# Mutational analysis of a three-helix minibinder against a DUF192 domain-containing protein

The target is a DUF192 domain-containing protein from *Pseudidiomarina*.

Target sequence: MKQGRFILRKSGRCIWREVKVMEYFPQRLVGMLYLRVASPQRAFWFPRCNAIHTWGMRFAIDVIGLDKQLRIATVVRNVQPAQVVRLAGVDSIIECEAGCPLPLETWIGDHLEFANKELCYE

Starting design, a minibinder of 67 residues: NEASRTLERLIAKVARAGEDVEAYERAVREFRRFLRSVSRSQGALREAIRMLISDMEEFLREMRRRQ

Modelled complex:
């Protein structure tokens, strides 16, 4: 599974330090459904995705929609379990635990960059 | 409620399937049967079921292509 960081291009600020990339269905399904420990530096990125459902989730999430250029297009906070969220004009989605302290809305229109994490040695 | 709990049970089964083609084929049939039973008034639940079916079918096509 790919891991990396999201960085705000204009400032170089690392927004999420631990990003897991949910490229395939099994990863997407298992990702946030079973995690019990939250961190403000952890997020899940869903490429080629403009809609989510939250059935099976055990906590609320904040949802960030990105366009094809990885600009932040929309921010939807505090999405509860058992809902569907569909984001117009979005090419990918970032999910994190609800209550993200970052001022995400002030960055709408700004580009993010994804930086791959090198594989760790044992 | 009952329909949401049923969907959550079905999701849990799929989450344990890994990359088992037969498990996903059974899951798609099960989800389609479930969708037919869900009231039209539960639009969001029905949409979530359709999204899951679509995702599983896409993954099945990918697995079959590798063969």
């Amino acid at each position: 599974m790919k891991q990396g960081r999201f960085i705000l291009r204009k400032s170089g600020r690392c927004i999420w330090r631990e990003v897991k990339v949910m490229e395939y269905f099994p990863q997407r399904l298992v990702g946030m459904l079973y995690l019990r420990v939250a961190s403000p530096q952890r997020a899940f990125w869903f490429p080629r995705c403009n809609a989510i459902h939250t059935w099976g989730m055990r906590f609320a999430i904040d949802v960030i929609g990105l366009d094809k250029q990885l600009r932040i297009a929309t921010v939807v906070r505090n999405v509860q379990p058992a809902q569907v969220v569909r984001l117009a004009g979005v090419d990918s989605i970032i999910e994190c635990e609800a209550g993200c302290p970052l001022p995400l809305e002030t960055w709408i229109g700004d580009h993010l960059e994804f930086a791959n994490k090198e594989l760790c040695y044992e | 409620n009952e329909a949401s709990r049923t969907l959550e049970r079905l999701i849990a089964k799929v989450a344990r399937a890994g990359e088992d083609v037969e498990a996903y084929e059974r899951a798609v049939r099960e989800f389609r049967r479930f969708l037919r039973s869900v009231s039209r008034s539960q639009g969001a639940l029905r949409e979530a079921i359709r999204m899951l079916i679509s995702d599983m079918e896409e993954f099945l096509r990918e697995m079959r292509r590798r063969q």

All structures and all changes in binding described here were predicted by computation; none was measured.

## A15L

The first variant carried A15L, in helix 1 of the binder, and was predicted to destabilize the complex strongly. In the starting design, the small A15 side chain packed against L29 of the target. L15 kept that contact and added L33, yet the neighboring binder residues E8 and I11 both lost their contacts with W55 of the target. A likely reason is size: the larger leucine may have fitted only by disturbing the packing around it. The starting design remained the working design.

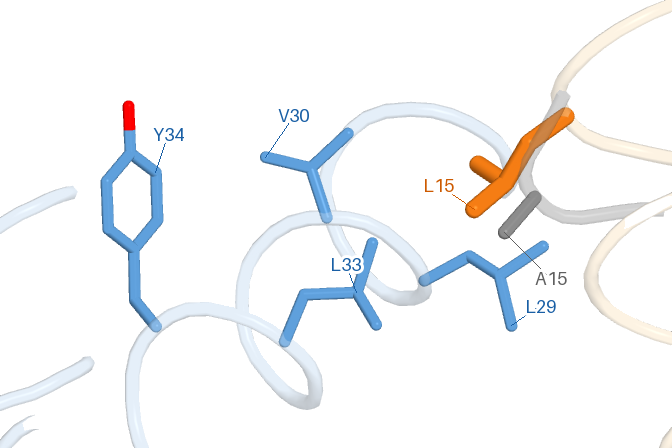
Close-up of A15L, with the old side chain in gray, the new one in orange and target residues L29, V30, L33 and Y34 in blue. In every panel, a dashed line is a polar contact in that particular model; the text follows the consensus of the predictions, so the two can differ.

## E8K/A15D/D55N

This variant combined two mutations in helix 1, E8K and A15D, with one in helix 3, D55N. The predicted effect was strongly negative. Before the change, E8 lay against W55 and G56 of the target, A15 against L29, and D55 against F25. The model could not place the mutated side chains reliably, so their new contacts cannot be read. E8K reversed a charge, A15D put a charge where a small nonpolar side chain had met a leucine, and D55N removed a charge. The A15D change in polarity may have contributed, but the three effects cannot be separated. The starting design was kept.

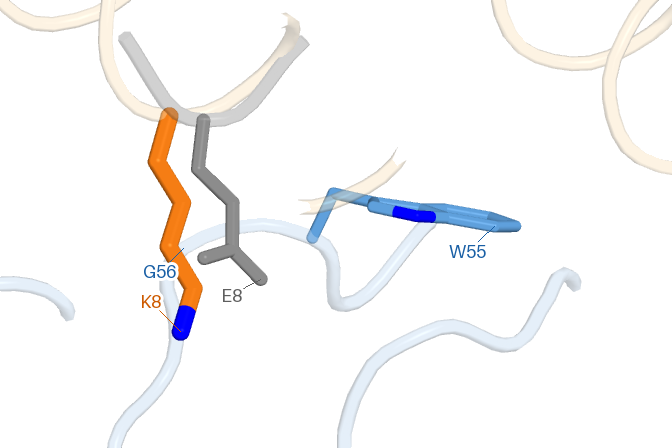
Close-up of E8K, with the variant laid onto the earlier design's pose and target residues W55 and G56 shown.

## L7Y/I11L/M51L

Here L7Y and I11L altered helix 1, while M51L altered helix 3. The variant was predicted to be much less stable in complex than the working design. L7 had packed on W55 of the target, I11 on L29, L33 and W55, and M51 on the strand residues A51, I52 and H53. None of the three replacements received a trustworthy placement. All three positions had made nonpolar contacts, and L7Y introduced a bulkier side chain with a polar hydroxyl, which may have suited its site poorly. Still, the loss belongs to the combination and cannot be assigned to any one mutation. The starting design again stayed in place.

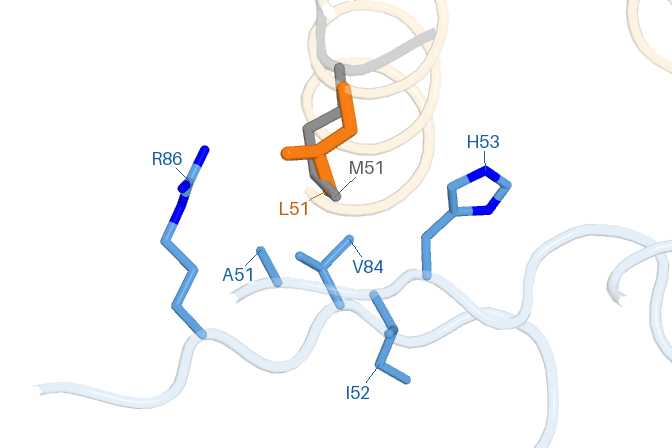
Close-up of M51L, with target residues A51, I52, H53, V84 and R86 shown.

## Q42E/I49V/F59W

This variant joined Q42E, in a loop, to I49V and F59W, both in helix 3. The predicted effect was positive, and it became the new working design. Neither position 42 nor position 49 touched the target steadily before or after mutation. At position 59, phenylalanine had packed on F25 and P26 of the target; tryptophan kept both and also reached Y24. V14 of the binder lost its contact with F25. The larger aromatic surface of W59 may account for some of the gain, although the other two mutations could have contributed as well.

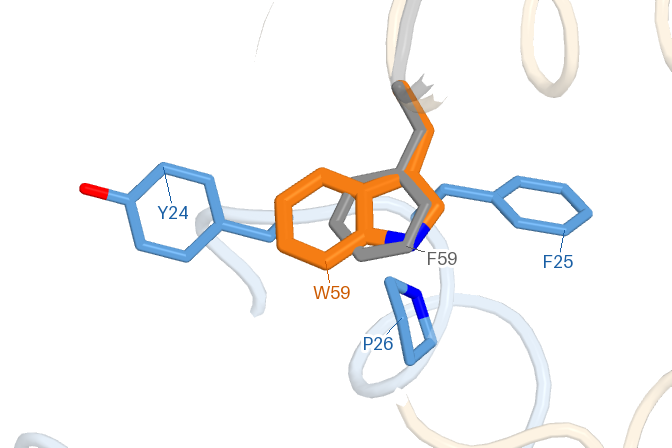
Close-up of F59W, with target residues Y24, F25 and P26 shown.

## E47M

E47M, in helix 3, left predicted binding essentially unchanged. E47 had packed on V84 of the target and formed a salt bridge with R86. M47 kept the contact with V84 but, being uncharged, could not keep the salt bridge. Elsewhere, V14 of the binder moved from L29 to F25 of the target, and E62 came into contact with Y24. The nonpolar methionine may have offset the lost charge pairing through its fit against V84. With no clear advantage, the mutation was not carried forward, and the working design retained E47.

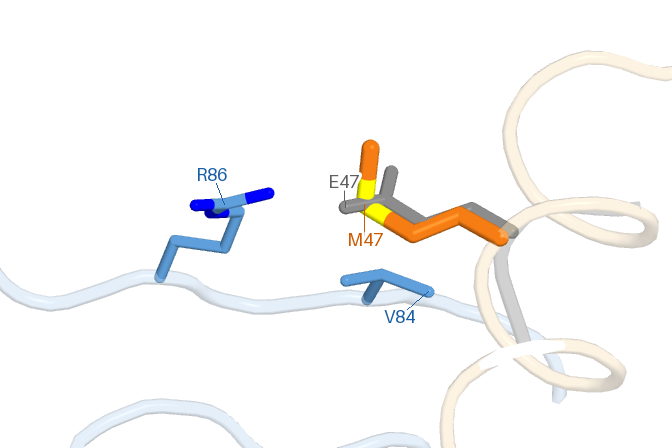
Close-up of E47M, with target residues V84 and R86 shown.

## M51L

M51L, seen earlier only as part of a combination, was now tested alone in the working design. It was predicted to stabilize the complex and was carried forward. M51 had packed on A51, I52, H53 and V84 of the target, whereas L51 touched only A51 and I52. Other contacts appeared, however: D55 of the binder formed a salt bridge with R28, E58 packed on Y24, and V14 exchanged L29 for F25. The more compact leucine may have allowed helix 3 to settle better, but the contacts do not prove this. The result also suggests that M51L was not the main cause of the earlier loss, although the two backgrounds differed.

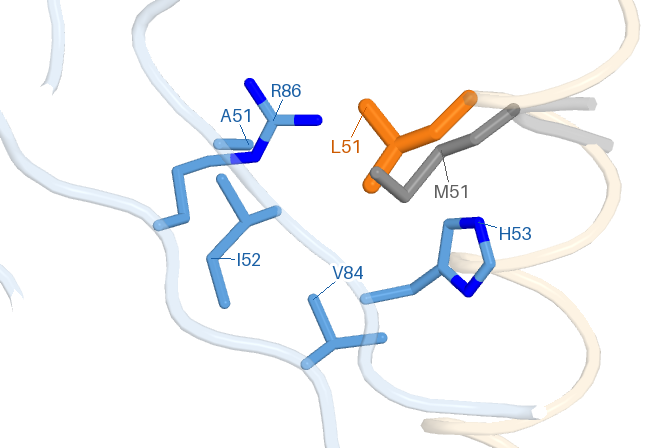
Close-up of M51L, with target residues A51, I52, H53, V84 and R86 shown.

## V14L/L51M/W59F

This variant combined V14L, in helix 1, with L51M and W59F, in helix 3; the last two restored residues of the starting design. The predicted effect was negative, and the working design did not change. L14 packed on both F25 and L29 of the target, where V14 had met only F25, and M51 regained H53 and V84. By contrast, F59 held only P26, having lost the contacts of W59 with Y24 and F25. The salt bridges from D55 to R28 and from E58 to R48 also disappeared. The smaller aromatic ring at position 59 may have weakened this end of the interface, but the variant does not isolate its share.

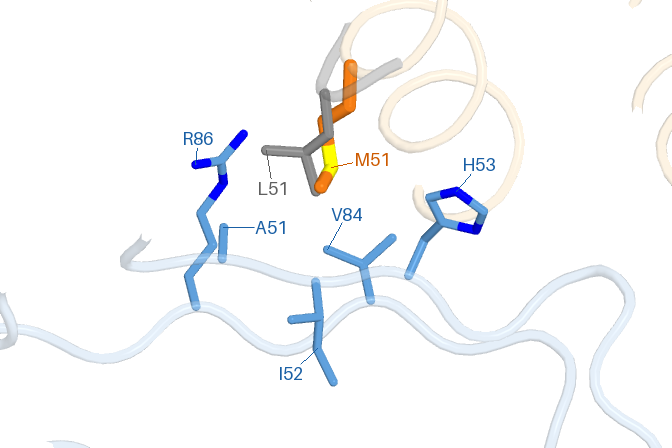
Close-up of L51M, with target residues A51, I52, H53, V84 and R86 shown.

## A48M/E58L/E62D

All three mutations, A48M, E58L and E62D, fell in helix 3. Together they were predicted to destabilize the complex by a large margin, so the working design was retained. A48 had packed on H53 and W55 of the target. E58 had touched Y24 and paired with R48, and E62 had both packed on Y24 and hydrogen-bonded to it. The model found no dependable position for the new side chains. One plausible factor is that E58L removed the charge that had faced R48, but the share of each mutation remains unknown.

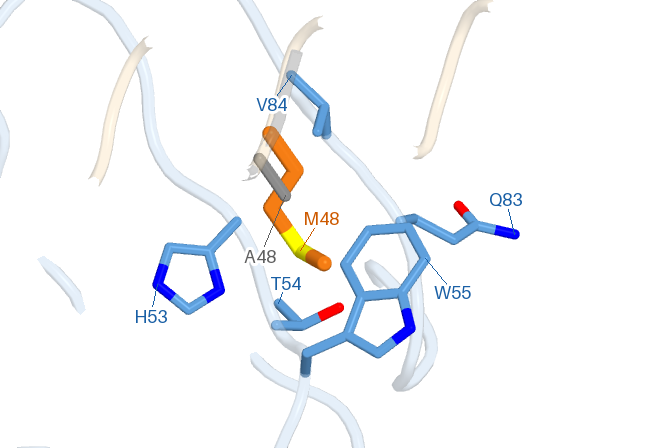
Close-up of A48M, with the variant laid onto the earlier design's pose and target residues H53, T54, W55, Q83 and V84 shown.

## E62D

Tested alone, E62D had a negative predicted effect, smaller than that of the preceding combination. E62 had packed on Y24 of the target and formed a hydrogen bond with it; D62 made no steady contact. Nearby, D55 lost its salt bridge with R28, and E58 lost both its packing on Y24 and its salt bridge with R48. Aspartate carries the same charge as glutamate on a shorter side chain, so lost reach is the likeliest explanation. The working design kept E62.

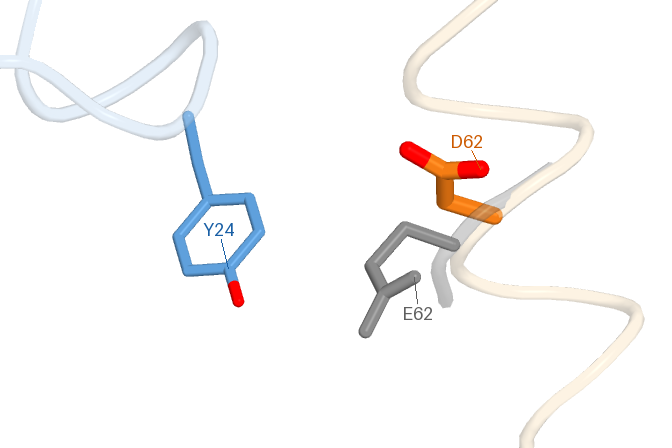
Close-up of E62D, with target residue Y24 shown.

## W59Y

W59Y isolated the aromatic position in helix 3 and was predicted to destabilize the complex. The contacts do not explain why: both W59 and Y59 packed on Y24, F25 and P26 of the target. Tyrosine does have a smaller ring system and a polar hydroxyl, so it may have filled the same site less well. The working design kept tryptophan.

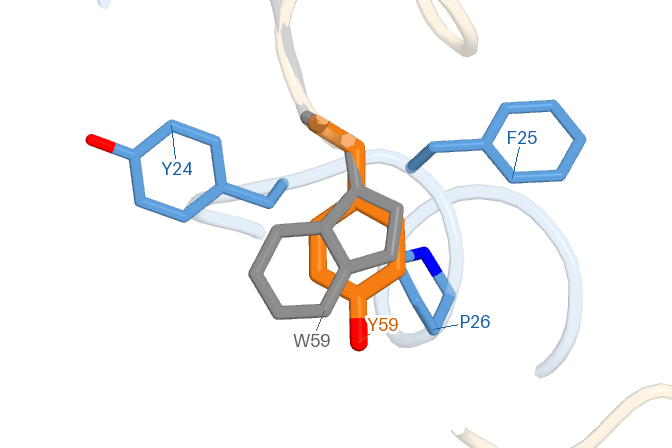
Close-up of W59Y, with target residues Y24, F25 and P26 shown.

## S4V

S4V, near the start of helix 1, had a strongly negative predicted effect. S4 had formed a hydrogen bond with W55 of the target. V4 instead packed on W55, exchanging a polar interaction for a nonpolar one. V14 gained L29 and L51 gained V84, but E58 lost its packing on Y24 and E62 its hydrogen bond to the same residue. The loss of the bond to W55 probably mattered, since valine's side chain cannot form one. The working design kept S4.

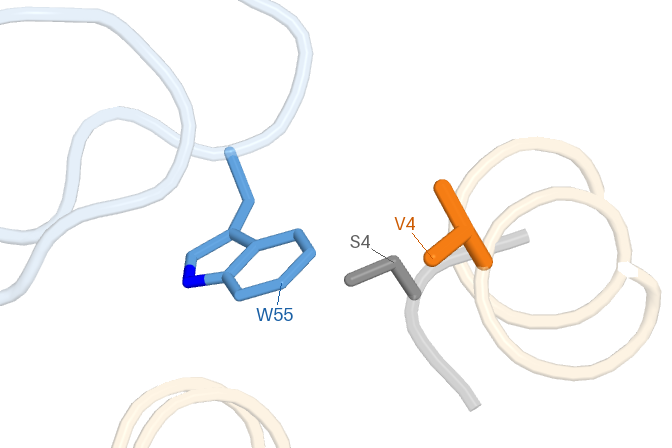
Close-up of S4V, with target residue W55 shown.

## V14L

On its own, V14L was predicted to destabilize the complex strongly. L14 retained the contact of V14 with F25 of the target and added L29, while the binder's own Y24 gained P26. Against these gains, E8 lost G56 and E62 lost its hydrogen bond to the target's Y24. As the added side chain was nonpolar and touched nonpolar residues, size is a likelier problem than polarity. V14 stayed in the working design.

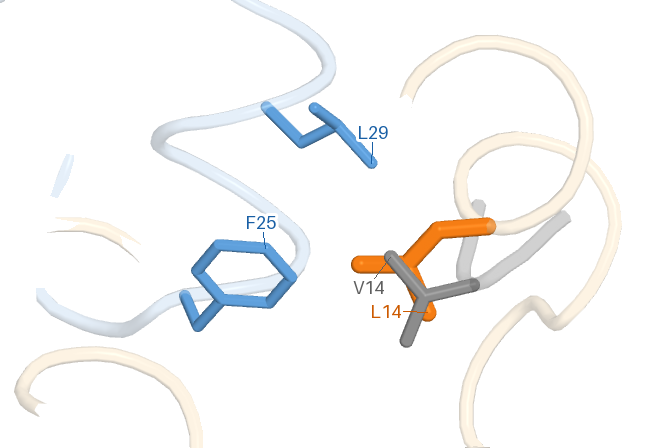
Close-up of V14L, with target residues F25 and L29 shown.

## E58P

E58P, in helix 3, produced a negative predicted effect. E58 had packed on Y24 of the target and formed a salt bridge with R48, and P58 made no steady contact at all. E62 also lost both its packing on Y24 and its hydrogen bond to it. Proline is uncharged, so it could not pair with R48, and it generally fits poorly within a helix. The working design was unchanged.

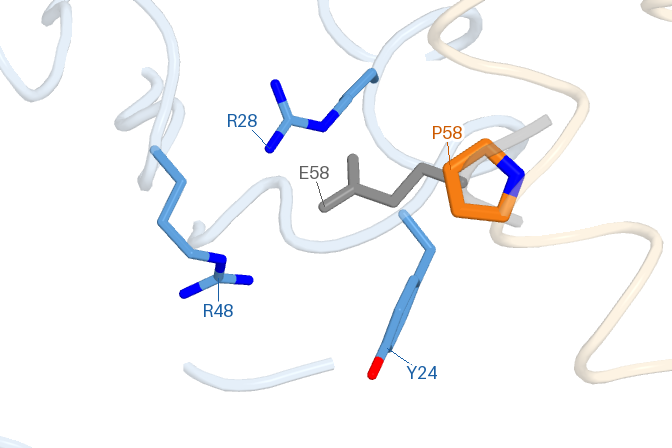
Close-up of E58P, with target residues Y24, R28 and R48 shown.

## A48R

A48R replaced a small residue of helix 3 with a long, positively charged one, and predicted binding fell sharply. A48 had packed closely on H53 and W55 of the target. For R48 of the binder, the model gave no reliable placement, so the new contacts remain unknown. The likely difficulty is the bulk and charge of arginine at a site that had held only a methyl group. Alanine was retained.

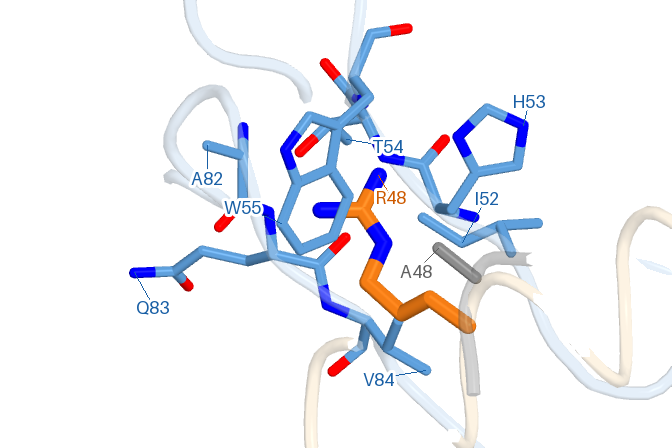
Close-up of A48R, with the variant laid onto the earlier design's pose and target residues I52, H53, T54, W55, A82, Q83 and V84 shown.

## V21E

V21E, in helix 2, was predicted to stabilize the complex and entered the working design. Neither V21 nor E21 had a steady contact with the target, and so the interface does not explain the gain. Glutamate is the more polar residue and may suit a position away from the target better, but this remains an inference.

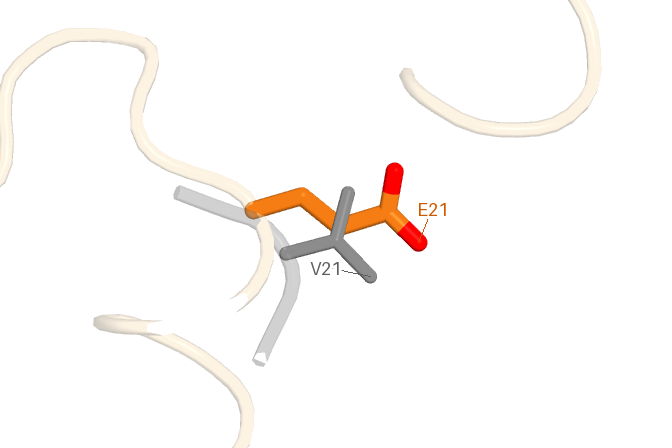
Close-up of V21E, where no target residue is close enough to be drawn.

## E47M, tested again

E47M was repeated in the updated working design, and once more predicted binding barely moved. E47 had packed on V84 of the target and formed a salt bridge with R86. M47 packed on both residues, without the charge pairing. As before, nonpolar contact may have compensated for the lost salt bridge. The mutation was not adopted.

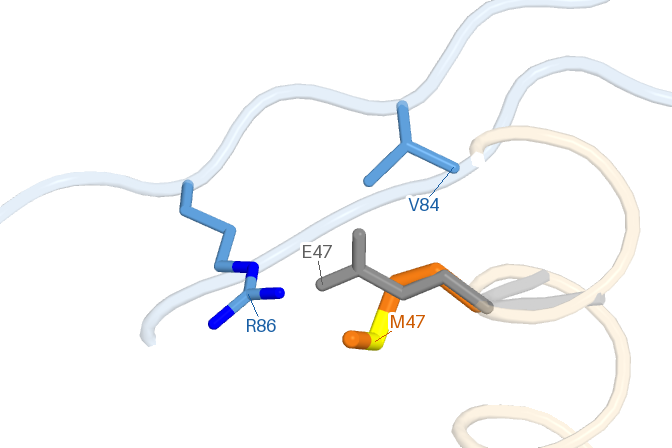
Close-up of E47M, with target residues V84 and R86 shown.

## The best design

The best design overall was the V21E variant, which also carried Q42E, I49V, M51L and F59W. Its predicted improvement over the starting design was large, and its interface was modelled with confidence.

Best design: NEASRTLERLIAKVARAGEDEEAYERAVREFRRFLRSVSRSEGALREAVRLLISDMEEWLREMRRRQ

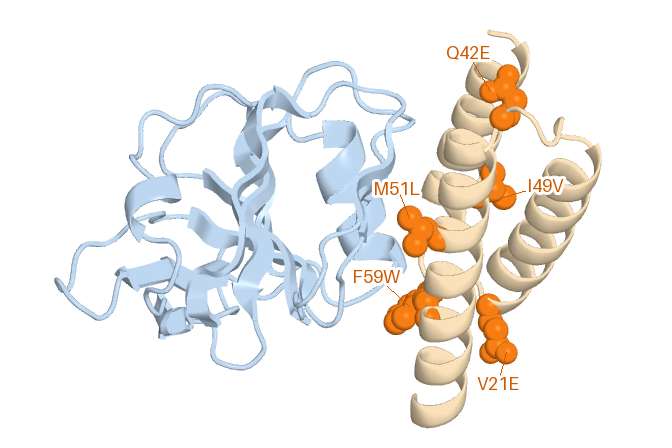
The whole final complex, with the target in pale blue, the binder in pale orange and the side chains that differ from the start as orange spheres.

## What this target wants from a binder

The predictions favor a largely nonpolar interface bordered by acidic residues. In helix 1, L7 and I11 lie against W55 of the target, and I11 also reaches L29 and L33; their only replacements came in a combination that failed, so their individual importance is untested. The small residues are better supported. A15 and V14 each tolerated no enlargement to leucine, and A48 did not accept arginine. At position 4, the predictions favor serine, with its hydrogen bond to W55, over valine.

In helix 3, tryptophan at position 59 suits Y24, F25 and P26 of the target. Tyrosine was predicted to be worse there, while the comparison with phenylalanine was always mixed with other mutations. Leucine is favored over methionine at position 51, despite touching fewer target residues.

Acidic side chains suit the target's arginines: D55 pairs with R28, E58 with R48 and E47 with R86. Their value is uneven, however. Replacing E58 with proline was harmful, though that also tested proline in a helix, whereas methionine at position 47 was neutral twice. E62 needs its full length to reach Y24.

The predictions therefore advise against adding bulk at positions 14, 15 and 48, shortening E62, or judging a mutation by its number of contacts alone. V21E also shows that a residue away from the interface can matter, for reasons the contacts leave open.